# A nanobody against a MerR family transcriptional regulator

An arginine on one of the target's helices stands out at this site, offering a binder both a positive charge and a long stem to pack against. Nearby, a pair of strands and their connecting loop present a mix of charged and hydrophobic side chains. The target is a bacterial MerR family transcriptional regulator, and the binder is a nanobody.

Target sequence: MRTSDILKKLNIPRHKLYYLEQKGYIKPKRIPMGELEAREYSDEEFRKLELIWKYLQSGFKHKIAYEKAMEEMESPKLKLDPQPQKTGPTESKT

Starting nanobody: QVQLQESGGGLVQAGGSLRLSCAASERTDSIDIMGWFRQGPGKEREFAAAIRWSGGSTYYADSVKGRFTISRDNDKNTVYLQMNSLKPDDTAVYYCAADEKGYYAPGDNGPDFIYWGQGTQVTVSS

Backbone model:
Amino acid sequence: MRTSDILKKLNIPRHKLYYLEQKGYIKPKRIPMGELEAREYSDEEFRKLELIWKYLQSGFKHKIAYEKAMEEMESPKLKLDPQPQKTGPTESKT
Amino acid sequence: QVQLQESGGGLVQAGGSLRLSCAASERTDSIDIMGWFRQGPGKEREFAAAIRWSGGSTYYADSVKGRFTISRDNDKNTVYLQMNSLKPDDTAVYYCAADEKGYYAPGDNGPDFIYWGQGTQVTVSS
Repeated sequence: MRTSDILKKLNIPRHKLYYLEQKGYIKPKRIPMGELEAREYSDEEFRKLELIWKYLQSGFKHKIAYEKAMEEMESPKLKLDPQPQKTGPTESKT
Repeated sequence: QVQLQESGGGLVQAGGSLRLSCAASERTDSIDIMGWFRQGPGKEREFAAAIRWSGGSTYYADSVKGRFTISRDNDKNTVYLQMNSLKPDDTAVYYCAADEKGYYAPGDNGPDFIYWGQGTQVTVSS
């Protein structure tokens, strides 16, 4: 999945997508495209981005949105996952 | 919104030449790179060539290097793809594509083409 597909599917602002990459929250694969490179998002990376964007739209700050997304990806299969709310009064877990 | 319009496609014999044009309908001050992708029958869309607006650096896929030349008009929002020594394998729909400046690090060769034309057919007969 390429960046244009990401932008179309999620309607995420492009500067927010690149900010997440700059912070290391999203890590697209860099693949050769002749003498250039392209960003390629795996299905797993897309799912992570989708969850981060969901939590960002819900009003969580970037680090917390990332942490909630990672929690949801780790445990969605078996357990009663707490539904996302604004959690905790602090971002000290950064 | 940036709109891209391709022209110059058609039927040409193997060994022949063709020149594609792509005009952007919007300001070049937001565009940093323009280029061409192609999709042959039953194939995935692949990169062919690109040119940076600032500095004019050019980039090619290995499959077209030495046969295709990308250029731009300094006074227009237009890029050209000169295709020489055409082969039947060059038969494809050719798409113009562009990206905006300010969305990758300096020296990063990883533009994300977000603007696309509708494509123009190039058919190379044997």

Numbering is sequential along each chain and follows no antibody scheme. All structures and binding effects here are computed estimates that would need testing by experiment.

In the starting model, the binder's CDR3 reached target R14 and Y18 on the helical side and R30, E37 and R39 on the strands. Its framework and CDR2 met the target's M33–L36 turn. Each mutant was made from, and compared with, the best design so far, called the parent.

## F113G

Carrying F113G, the binder was predicted to be far weaker than the parent. CDR3 residue F113 had packed against target M33, and without the ring no reliable complex emerged. Glycine probably left the methionine less covered and made the loop floppier.

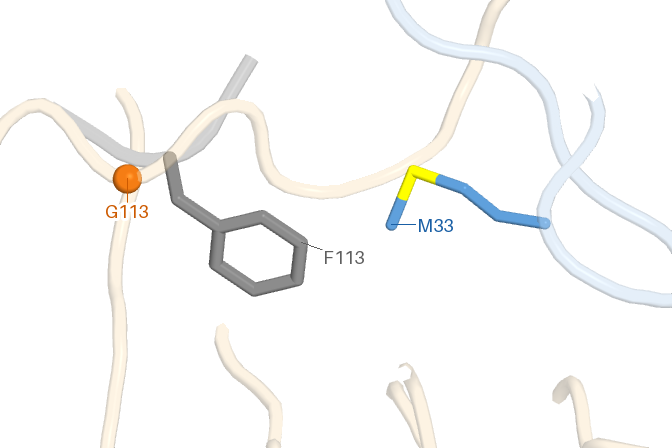
F113G near target M33, with the old side chain in gray, the new one in orange and target residues in blue. Here and below, any dashes link polar atoms that lie close in one sampled model; a bond that most other predictions lack is treated as absent in the text.

## F113P

With F113P, the modelled hold on the target loosened greatly, and the pose was again uncertain. Proline stiffens a backbone where glycine frees it, so the shared loss of the ring against target M33 seemed the simplest explanation for both.

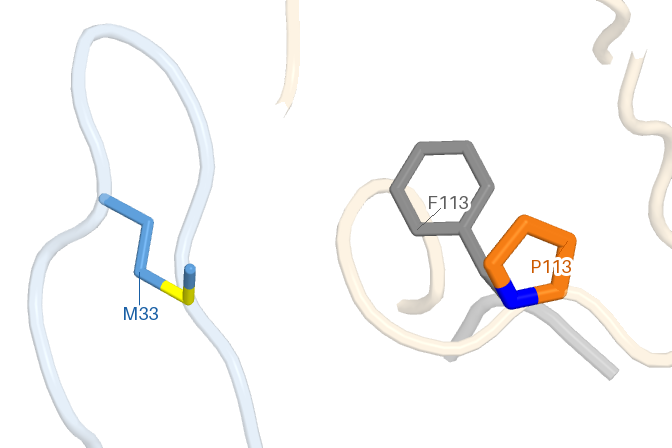
F113P beside target M33.

## D108W

For D108W, the prediction was essentially no change in affinity. CDR3 residue D108 had formed salt bridges with target R30 and R39 while lying near the like-charged E37. Tryptophan instead packed against all three and A38. Binder G107 gained a backbone hydrogen bond to R30, but binder Y103 and N109 lost packing on R14 and L36, respectively. The exchanges apparently cancelled, and D108 stayed.

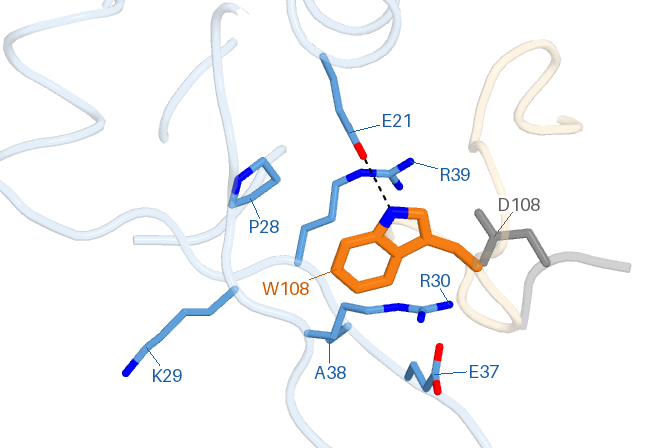
D108W with target R30, E37, A38 and R39 among the residues drawn.

## G110L

The predicted effect of G110L was stronger binding. This CDR3 glycine had offered only a backbone hydrogen bond to target R39. Leucine kept it and packed against R30, E37, A38 and R39, while binder D108 no longer sat close to E37. Charged side chains have hydrocarbon stems, which plausibly suited the leucine. This mutant became the parent.

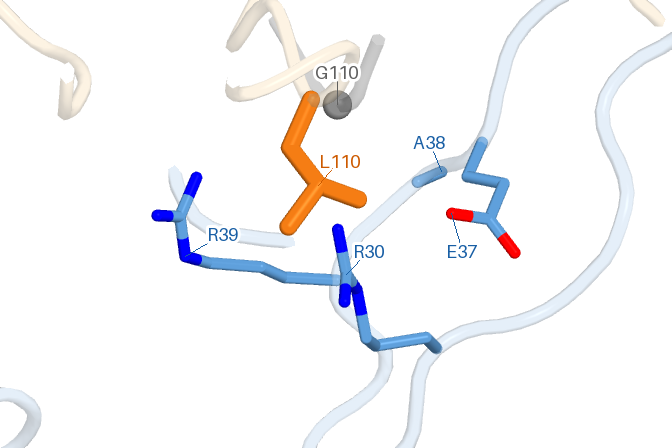
G110L with target R30, E37, A38 and R39.

## D99I

The D99I mutant fell far below the parent in predicted binding. D99, early in CDR3, had formed a salt bridge with target R14, and with isoleucine there the complex could not be placed with confidence. The arginine seemed to need its charged partner.

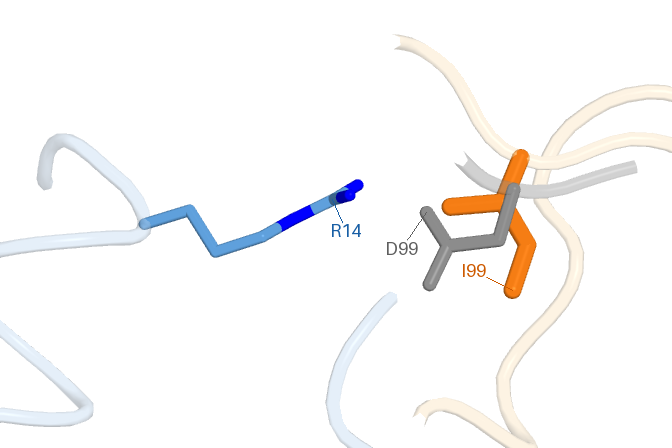
D99I beside target R14.

## N109K/P111V

The N109K/P111V mutant was expected to bind more avidly than the parent. In CDR3, K109 kept the asparagine's backbone hydrogen bond to the backbone of target E37. V111 packed on L36 as proline had, and added its own backbone bond to E37. Binder I114 gained packing on T3, though L110 lost its hydrogen bond to R39.

Unlike proline, valine has a backbone NH, which may have improved pairing with the target's strand. Neither substitution was tested alone, and both were carried forward.

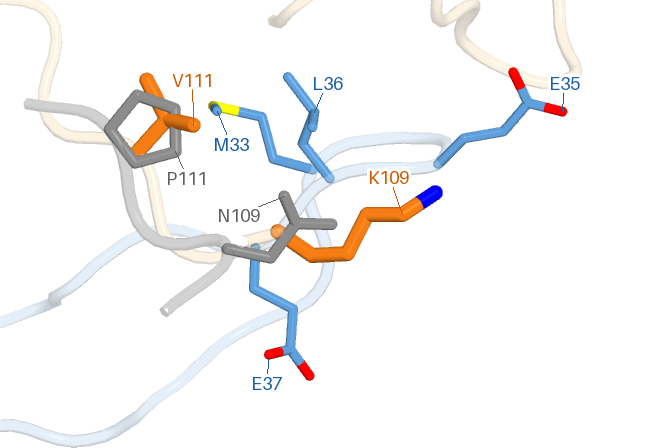
N109K/P111V with target M33, E35, L36 and E37.

## I114S

Carrying I114S, the binder was predicted to be weaker than the parent. Late in CDR3, I114 had packed against target T3, S4, L7 and R14, whereas serine made only a hydrogen bond to R14. That bond apparently did not repay the lost hydrophobic cover.

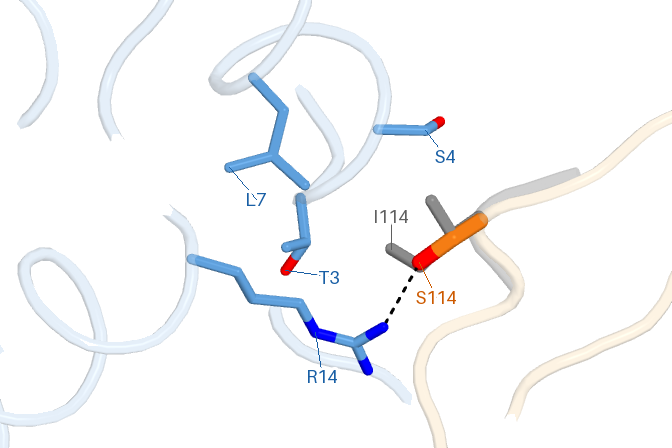
I114S with target T3, S4, L7 and R14.

## K109D/L110S

With K109D/L110S, the predicted grip slackened sharply. Binder position 109 lost its backbone bond to target E37. S110 hydrogen-bonded to R30 and E37 but retained only E37 of the leucine's packing partners. Binder D108 and D112 gained polar contacts, while F47, Y59 and Y60 lost contacts with E35 and L36. Either reduced packing or a new negative charge near the target's glutamates could have been responsible.

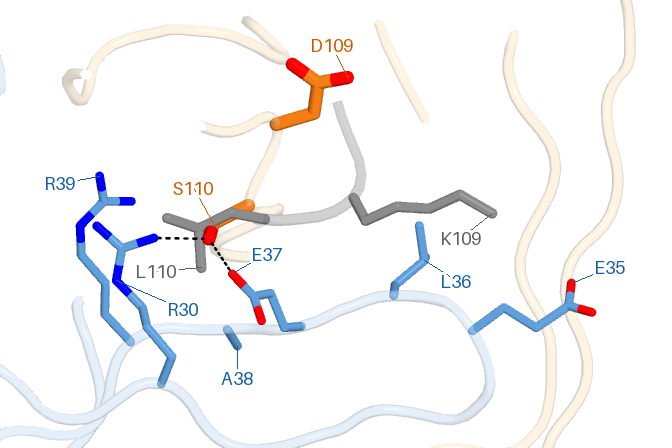
K109D/L110S with target R30 and E35 through R39.

## Y104G/D112G

For Y104G/D112G, the computed outcome was a large loss of affinity, with no dependable pose. In CDR3, Y104 had hydrogen-bonded to target R14, and D112 had hydrogen-bonded to T3 and Y18 and formed a salt bridge with R39. Both side chains vanished together, so their shares of the loss were unclear.

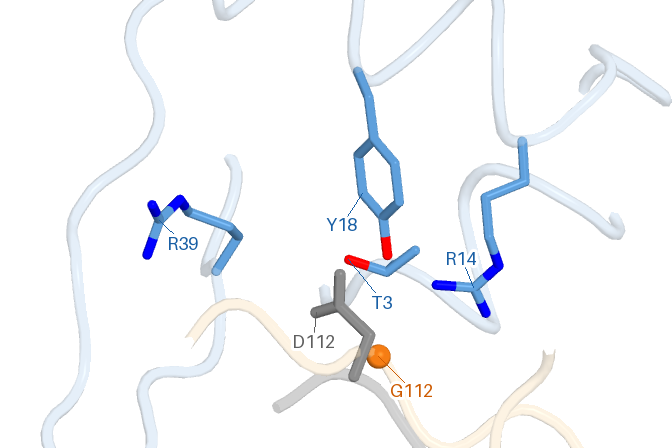
D112G with target T3, R14, Y18 and R39.

## D32Y

D32Y was predicted to strengthen binding. Neither aspartate nor tyrosine at this CDR1 position touched the target consistently. Elsewhere, binder F47 lost packing on G34 and L36, and Y60 lost its backbone bond to E35. The contacts did not explain the gain, but the mutant became the parent.

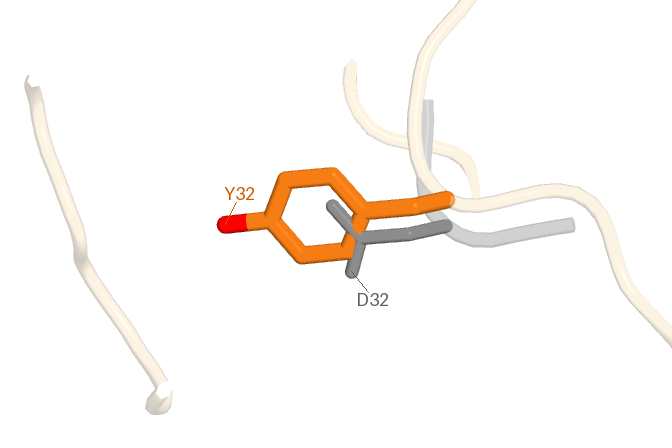
D32Y, with no target residue near enough to draw.

## V111W

In modelled binding, V111W greatly underperformed the parent. Tryptophan kept the backbone bond to target E37 and packed on L36, and the F47 and Y60 contacts returned. However, binder Y103 lost packing on R14, and I114 on T3 and S4. The bulky ring may have eased CDR3 away from the helices.

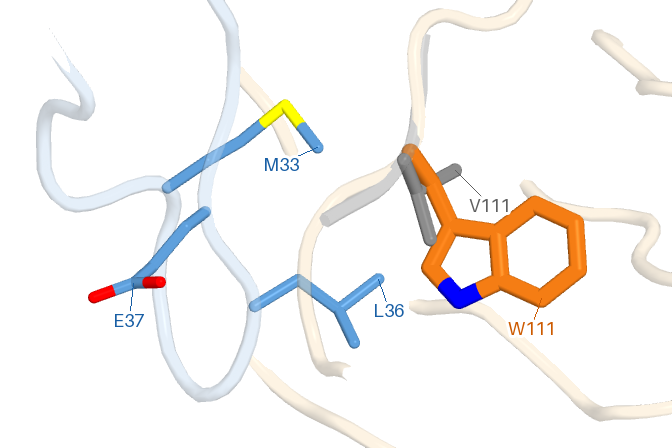
V111W with target M33, L36 and E37.

## I33Y/Y103F

The I33Y/Y103F mutant was expected to bind less avidly than the parent. Binder position 33, in CDR1, only grazed target L36 with either side chain. In CDR3, F103 kept the tyrosine's packing on R14 and Y18 but lost H15. The missing hydroxyl may have mattered, though an effect of I33Y could not be excluded.

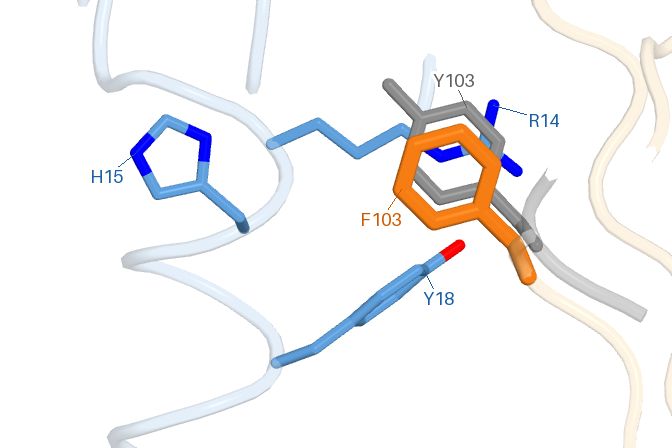
Y103F with target R14, H15 and Y18.

## Y103L/D112R

Carrying Y103L/D112R, the binder was computed to be far weaker than the parent, and its position on the target was unresolved. Leucine removed the ring that had lain against target R14, H15 and Y18. Arginine reversed the charge that had paired with R39, inviting repulsion. Either could have disrupted the interface.

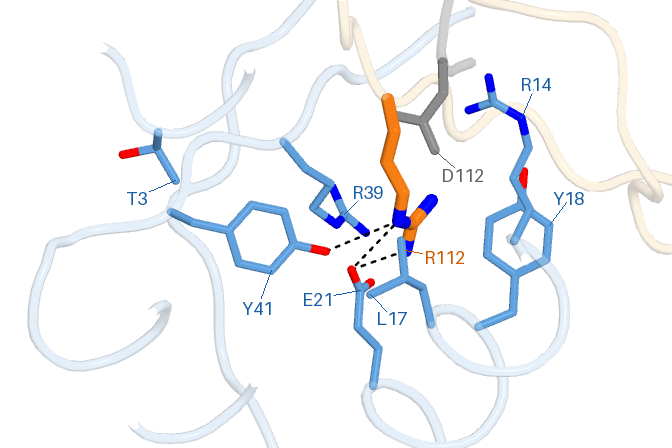
D112R with target T3, R14, Y18, R39 and their neighbors.

## P106G

With P106G, the predicted hold was about unchanged. Neither residue at this CDR3 position made lasting contact with the target. The binder's F47 and Y60 contacts with the target's turn returned without evident benefit, and P106 stayed.

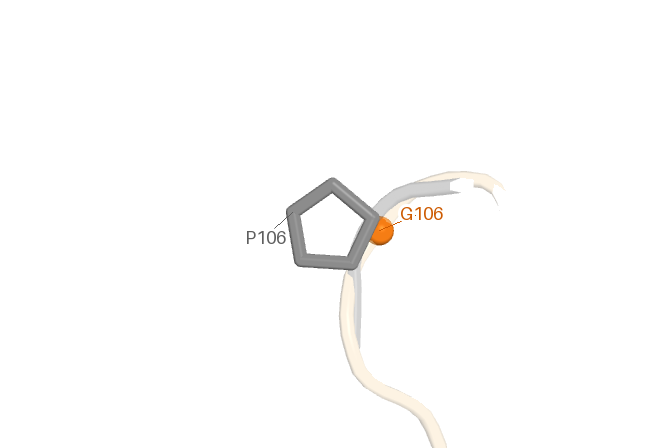
P106G, with no target residue close enough to show.

## Y104D/P106G

For Y104D/P106G, the prediction was a loss of affinity. Aspartate lost the tyrosine's hydrogen bond to target R14, and G106 again made no steady contact. The F47 and Y60 contacts reappeared, but binder I114 lost packing on T3 and S4. Because P106G alone was neutral, Y104D was the likely cause. The shorter side chain may not have reached the arginine, despite its complementary charge.

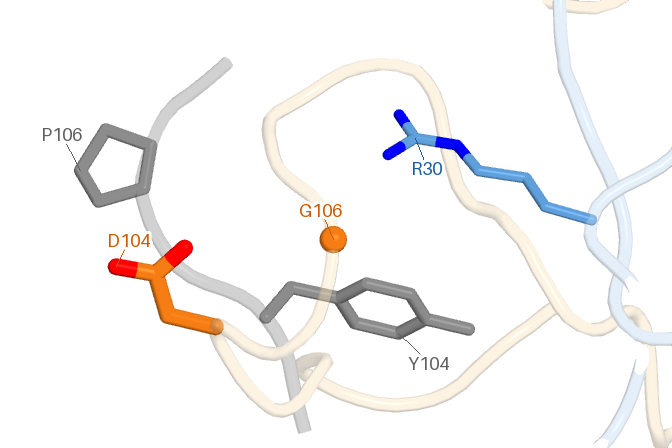
Y104D/P106G with target R30, the old binder overlaid on the new pose.

## L110V/D112Y

The predicted effect of L110V/D112Y was weaker binding. V110 kept only target R39 of the leucine's partners. Y112 exchanged the aspartate's hydrogen bonds and salt bridge for packing on R14, L17, R39 and Y41. The pose shifted: binder F37 moved from M33 to I31 and E40, while Y103 lost Y18 and I114 lost T3. The new contacts apparently fell short of the old, though the substitutions could not be judged separately.

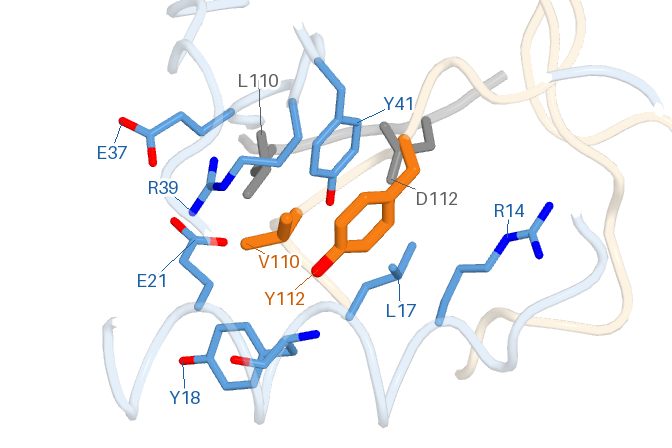
L110V/D112Y with target R14, L17, Y18, E21, E37, R39 and Y41.

## The best design

The best design carried D32Y/N109K/G110L/P111V. Its interface was modelled with confidence, and it was predicted to bind far better than the starting nanobody.

Final sequence: QVQLQESGGGLVQAGGSLRLSCAASERTDSIYIMGWFRQGPGKEREFAAAIRWSGGSTYYADSVKGRFTISRDNDKNTVYLQMNSLKPDDTAVYYCAADEKGYYAPGDKLVDFIYWGQGTQVTVSS

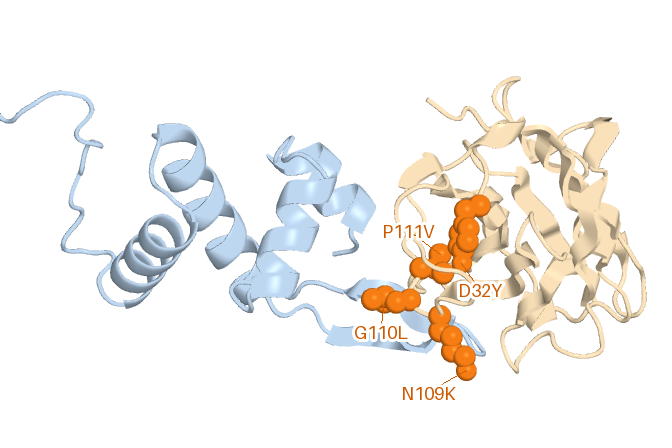
The final complex, with the target in pale blue, the binder in pale orange and side chains that differ from the start as orange spheres.

## What this target wants

On the helical side, the predictions favored surrounding target R14 with an acid at binder position 99, tyrosines at 103 and 104, and a hydrophobic isoleucine at 114. They also favored aspartate at 112, linking target T3, Y18 and R39, although it was only ever changed alongside another residue.

On the strands, they favored an aromatic ring at binder position 113 against target M33, leucine at 110 across R30 and E37–R39, and backbone pairing with E37 from positions 109 and 111, with a compact side chain at 111. Tyrosine at 32 helped for unclear reasons, while 106 and 108 each tolerated the one substitution tried.

The predictions argued against removing the acids at 99 or 112, losing the ring at 113, trading packing at 110 or 114 for serine's hydrogen bonds, and crowding 111 with tryptophan.